Designing a nanobody against an aconitase X swivel domain-containing protein

The target, an aconitase X swivel domain-containing protein from an unclassified Mesorhizobium: MISDALPILALEKPINLWGGLDPRDGTITDGGHPQRGQSIAGKVVILPGTHGSSSGVSILIDAVRRGFGPAAIVVRRPDPQIAIASLLARELYGTTLPVKVANADEYSQLEKQRSISVAHLFPSRDQNS

The starting nanobody, numbered sequentially along its chain: QVQLVESGGGLVQAGGSLRLSCAASGSISNLILMGWYRQAPGKQREVVATSIGGGYIHYADSVKGRFTISRDNDKNTVDLQMNNLKPEDTADYYCRALLLSPSGGITFYWGQGTQVTVSS

A model of the two together, with the target as the first chain:
């Protein structure tokens, strides 16, 4: 059953990971963010981008280490802070932070959805077609 | 291009101390991580301690309380103070750096390594 669907949290604005995310529970703490007070923990986060210091990589890693990271992150374009965080979470803690770079149609569709399973977000398929 | 130069390795008796130092030089952009890894004979390379931007520090469980990492962003150096050394700390110690280029590329560098031998 693909009923292991996880809630989607579509962020309305980019997030400042440094000072804008509480790693102890995954809460958005950025005072200028319209979704302040919501948690990324356990959710498929549709992320328009990150801004601020690259030191924010450490905040996301700490959230993941504590068990309050997102279940996956979807970006429209490659985001270096997210990529580094995913890599280091695996290397330092053996944990997976799945990251998808979605095309425009897929990104727009996901922004409007309530949930999706990680399996649907990252389908296995043969690349030799 | 970036080069990492380690120093401070050597032979020490159990219970003793050593300080490793690593300096990064060259075309240094956004230096995200500097840290220390080690590889004992017949074992896989493992993390010892890392310093990630924003002051986040990770230690392997086996070295917590005995090793202290420190980073100097002005000099692009990372040091590892190793106290109360044990024979199981014997390994080649490698400096590692992770850089984010202006174009968004992620590049990893390793030093050549410095040998630490702890005798009983």
């Amino acid at each position: 059953m693909i009923s292991d669907a996880l809630p989607i949290l579509a962020l309305e604005k980019p997030i400042n990971l440094w000072g804008g995310l509480d790693p102890r529970d995954g809460t958005i703490t950025d005072g200028g963010h319209p979704q302040r007070g919501q948690s990324i923990a356990g959710k498929v986060v549709i992320l328009p981008g990150t801004h601020g210091s690259s030191s924010g990589v450490s905040i996301l890693i700490d959230a993941v280490r504590r068990g309050f990271g997102p279940a996956a992150i979807v970006v429209r374009r490659p985001d270096p802070q997210i990529a580094i965080a995913s890599l280091l979470a695996r290397e330092l803690y053996g944990t997976t932070l799945p990251v998808k770079v979605a095309n425009a149609d897929e990104y727009s569709q996901l922004e409007k959805q309530r949930s999706i399973s990680v399996a649907h977000l990252f389908p296995s398929r043969d690349q030799n077609s | 291009q970036v080069q990492l130069v380690e120093s401070g390795g050597g032979l020490v008796q159990a219970g003793g101390s050593l300080r490793l130092s690593c300096a990064a030089s060259g075309s240094i952009s956004n230096l995200i991580l500097m840290g220390w890894y080690r590889q004992a004979p017949g074992k896989q390379r493992e993390v010892v301690a890392t310093s990630i931007g924003g002051g986040y520090i990770h230690y392997a469980d086996s070295v917590k309380g005995r090793f202290t990492i420190s980073r100097d962003n002005d000099k692009n150096t990372v040091d590892l103070q190793m106290n109360n050394l044990k024979p199981e700390d014997t390994a080649d110690y490698y400096c590692r750096a992770l850089l984010l280029s202006p174009s968004g590329g992620i590049t990893f560098y390793w030093g050549q390594g410095t040998q630490v031998t702890v005798s009983s």

None of these binders has been made or tested, and all structures and binding effects are predictions.

How would you describe the impact of G54S, at a CDR2 glycine whose backbone hydrogen-bonds to target S55? Positive, by prediction, so this mutant becomes the parent for further changes. The serine keeps that bond, while binder G53 loses its backbone bond to target S58. The contacts do not explain the gain, though serine may make the loop less floppy.

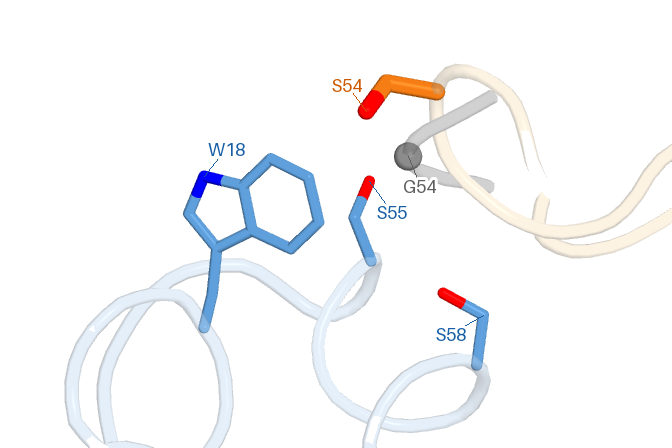
G54S near target W18, S55 and S58, with the old side chain gray, the new one orange and target residues blue. Here and below, any dashes link polar atoms that lie close in one sampled model; the text counts only contacts that most of the models share.

Should I expect R96D, which replaces a CDR3 arginine salt-bridged to target E91, to leave binding intact or change it? Expect it to change, much for the worse. The mutant has no reliable modelled position on the target. Aspartate probably turns an attraction to E91 into a repulsion.

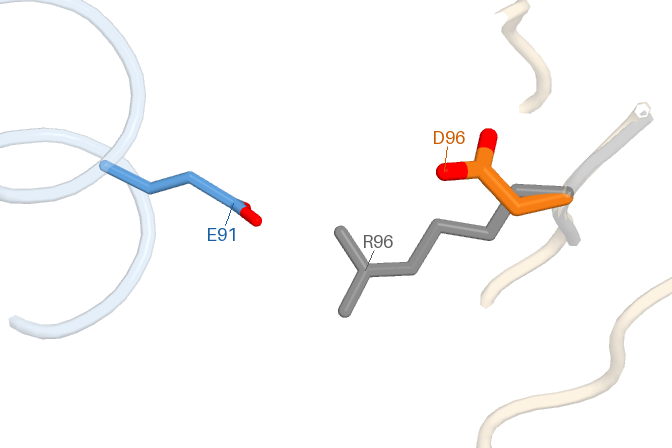
R96D laid onto the parent's pose, with target E91.

Binder S54 bonds through its backbone to target S55, and CDR3's F108 rests against target L87. After S54D and F108D together, does the binder attach better? No, it is predicted to attach far less well. D54 adds hydrogen bonding and packing with target S55, but D108 makes no lasting contact. Losing the ring beside a leucine is a plausible cause, though neither change is tried alone.

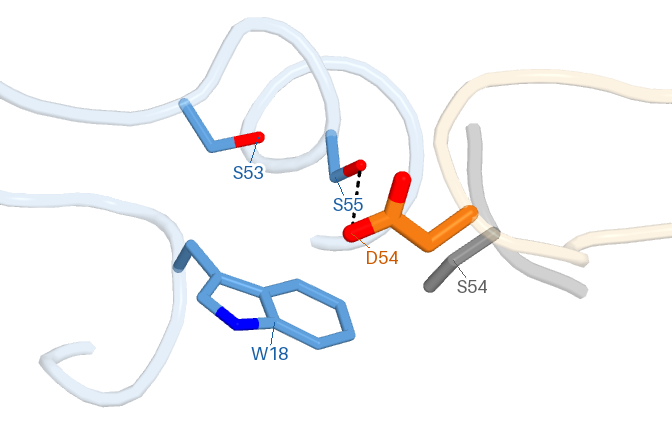
S54D with target W18, S53 and S55.

In CDR3, L98 touches target I84 and L100 touches target P80. Would L98I with L100P hurt the binder's grip? Yes, the pair is predicted to weaken it. Both new residues keep their partners, and new contacts appear elsewhere, including binder I52 with target L88. However, binder Y56 loses target D62 and R65, and binder F108 loses target L87. A reshaped CDR3 may shift the whole binder, but the blame cannot be assigned to either change.

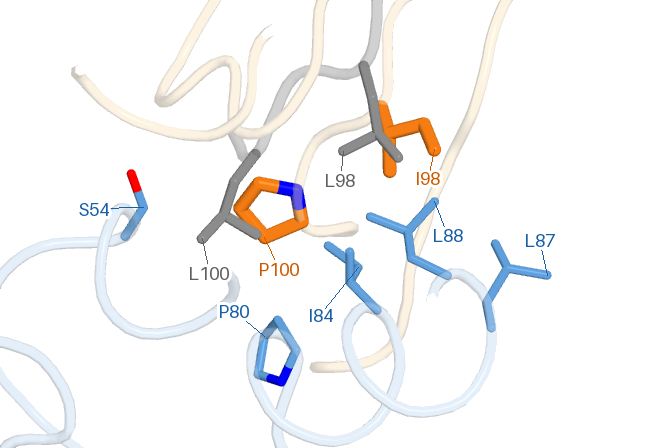
L98I and L100P with target P80, I84, L87 and L88.

What's the likely effect of I52V, which shortens a CDR2 residue lying against target S58? A predicted loss in binding. Valine still meets S58 and also touches target L88, so the contacts give no clear reason. The smaller side chain may fill the space less well.

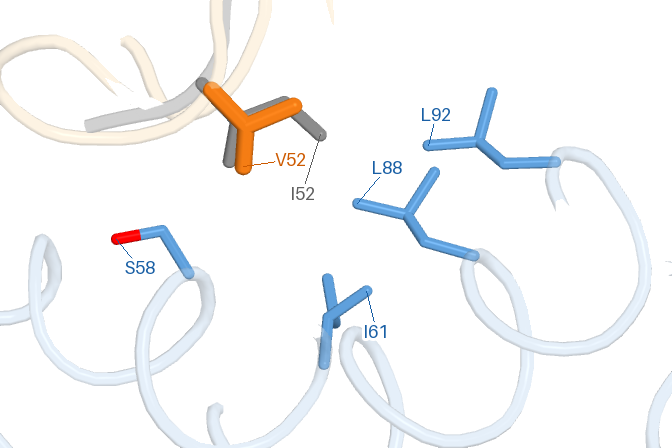
I52V with target S58, I61, L88 and L92.

CDR2's Y56 lies along target S58, I61 and D62 and hydrogen-bonds to target R65 and Y93. How would you describe the impact of Y56Q? Negative, according to the prediction. Glutamine touches and hydrogen-bonds to S58 but loses the other partners. It apparently cannot replace a broad ring with a hydroxyl at its tip.

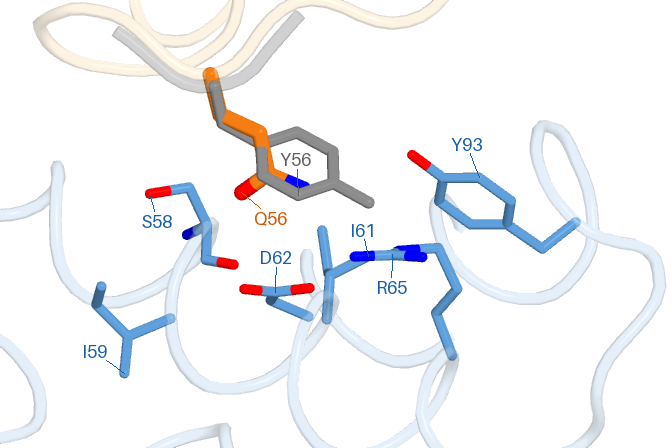
Y56Q with target S58, I61, D62, R65 and Y93.

Should I expect I32F, at a CDR1 residue nestled against target S54 and I84, to preserve binding or alter it? Expect it to alter binding, greatly for the worse. The modelled mutant finds no convincing placement. The rigid ring is probably too bulky for this spot.

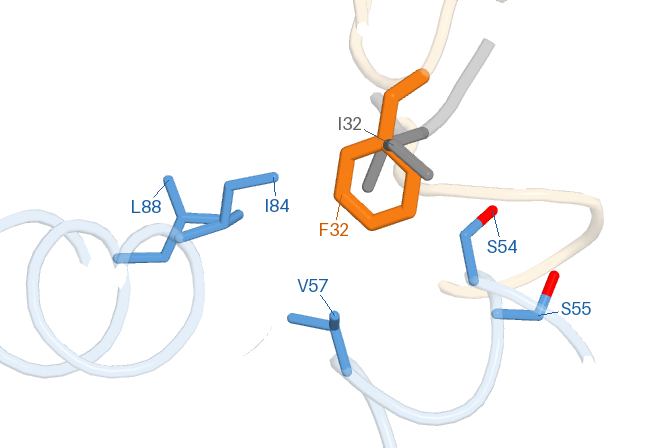
I32F with target S54, V57, I84 and L88.

CDR2's H58 sits against target L92 and Y93 and hydrogen-bonds to Y93. Does the binder attach better after H58F? Yes, it is predicted to, and this mutant is the new parent. Phenylalanine keeps both neighbors without the hydrogen bond, while binder I52 loses touch with target S58. A nonpolar ring seems to suit this leucine and tyrosine patch well enough to outweigh those losses.

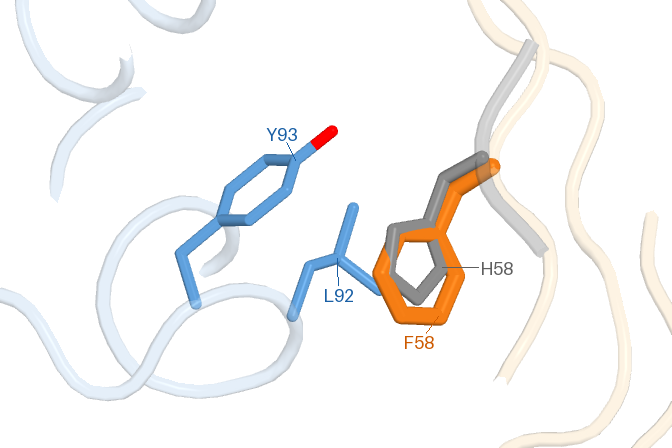
H58F with target L92 and Y93.

Would L98Q, at the CDR3 leucine that meets target I84, hurt the binder's grip? Yes, the prediction is a severe weakening, with no dependable bound arrangement. A polar amide is probably costly to bury against this hydrophobic part of the target's helix.

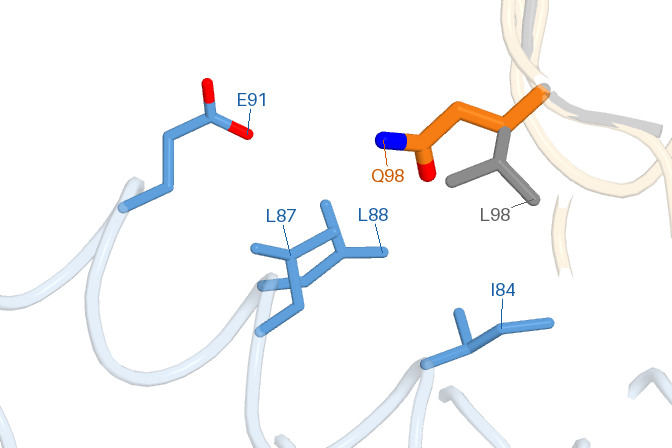
L98Q laid onto the parent's pose, with target I84, L87, L88 and E91.

Binder I32 now touches target I84, while CDR3's G105 has no consistent partner. What's the likely effect of I32L with G105T? A predicted gain, and both changes pass into the parent. L32 reaches target S54 and V57 as well as I84, whereas T105 still makes no regular contact. Leucine may fit where the bulkier phenylalanine could not, but threonine could also help by shaping the loop, and their effects are not separated.

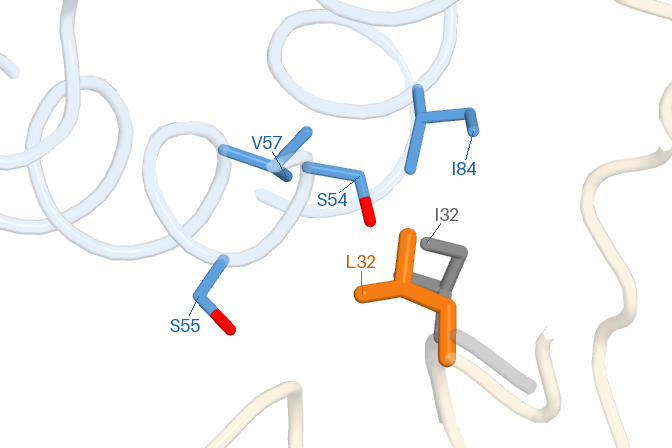
I32L with target S54, S55, V57 and I84.

How would you describe the impact of F108W, which enlarges the binder's ring beside target L87? Negligible, by prediction, so the parent keeps F108. Tryptophan leans on target L88 instead, apparently trading one leucine contact for a similar one.

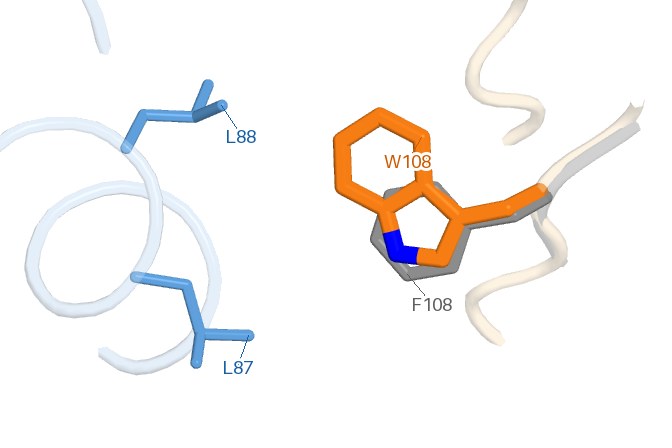
F108W with target L87 and L88.

Should I expect I106P, at a CDR3 residue spanning target P80 and I84, to leave binding as it is? No, expect it to worsen. Proline holds on to I84 but loses P80. Its shorter reach and constrained backbone may both contribute.

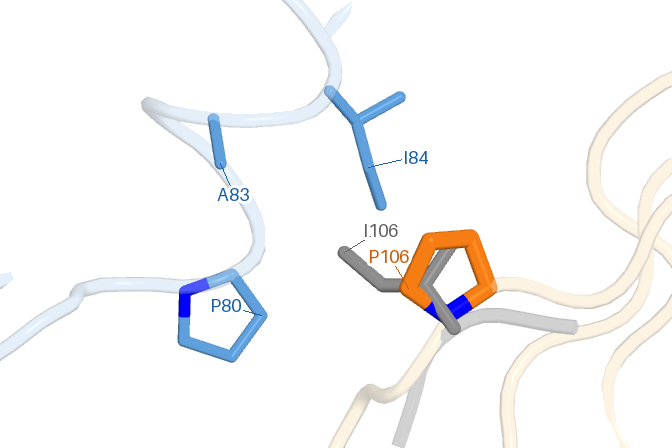
I106P with target P80, A83 and I84.

CDR2's T50 only grazes target L92. Does the binder attach better after T50L? No, it is predicted to attach much less well, and how it would sit on the target becomes uncertain. The old contact is too slight to explain this, but leucine may crowd the interface or the neighboring binder residues.

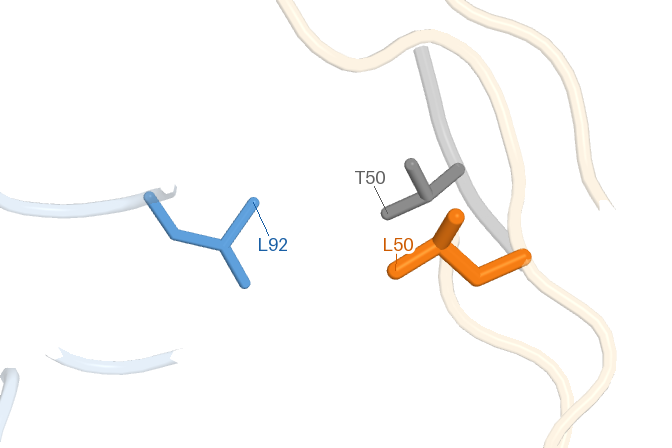
T50L with target L92.

Would G55D, at a CDR2 glycine with no regular target contact, hurt the binder's grip? No, predicted binding holds about steady, and the parent stays as it is. Aspartate just brushes target W18, probably too near the edge of the interface to matter much.

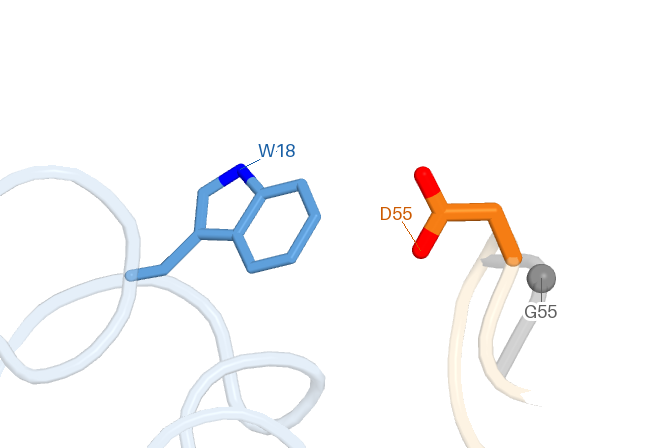
G55D with target W18.

In the current parent, Y56 rests on target S58 and D62 and hydrogen-bonds to target Y93. What's the likely effect of Y56K? A large predicted loss. Lysine forms a salt bridge with D62 and a backbone hydrogen bond to S58, and binder I52 regains its contact with S58. Yet the bond to Y93 is gone, and the positive charge lies close to target R65 and R66. Losing the ring probably costs here as it did with glutamine, and repulsion may deepen the loss.

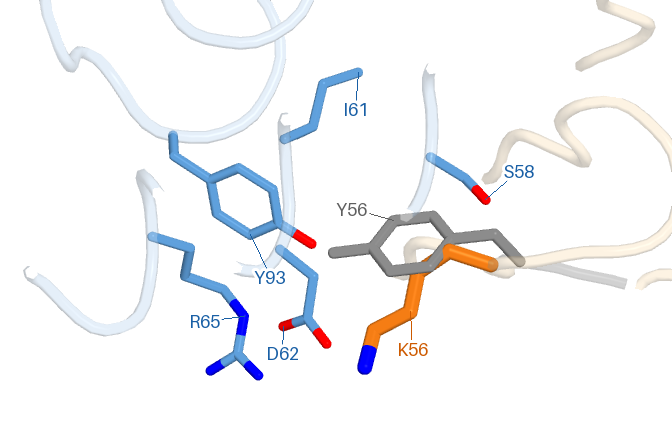
Y56K with target S58, I61, D62, R65 and Y93.

The best design carries I32L, G54S, H58F and G105T, and is predicted to bind far better than the starting nanobody: QVQLVESGGGLVQAGGSLRLSCAASGSISNLLLMGWYRQAPGKQREVVATSIGSGYIFYADSVKGRFTISRDNDKNTVDLQMNNLKPEDTADYYCRALLLSPSGTITFYWGQGTQVTVSS

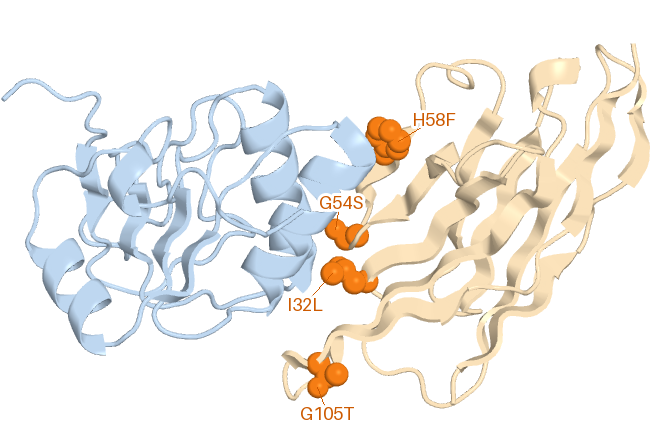
The final complex, with the target pale blue, the binder pale orange and side chains that differ from the start as orange spheres.

On this largely helical site, the predictions favor well-fitted nonpolar side chains over target P80, I84, L87, L88 and L92. Binder L32, L98, L100 and I106 gather around I84, with L33 on L88 and framework V47 on L92. Binder position 58 does better with phenylalanine than histidine, and position 108 accepts phenylalanine or tryptophan.

Among the polar contacts, the predictions favor keeping binder R96 paired with target E91, which framework Y37 also hydrogen-bonds, and keeping tyrosine at binder position 56. Binder N30 bonds to target S54, and serine is preferred to glycine at binder position 54, beside target S55.

They argue against a negative charge facing E91, lysine near the target's R65 and R66, a polar residue at binder position 98, extra bulk at 32 or 50, valine at 52 and proline at 106. The paired changes S54D with F108D and L98I with L100P are also disfavored. Throughout, predicted binding seems to depend more on shape and surrounding charge than on simply adding a hydrogen bond or salt bridge.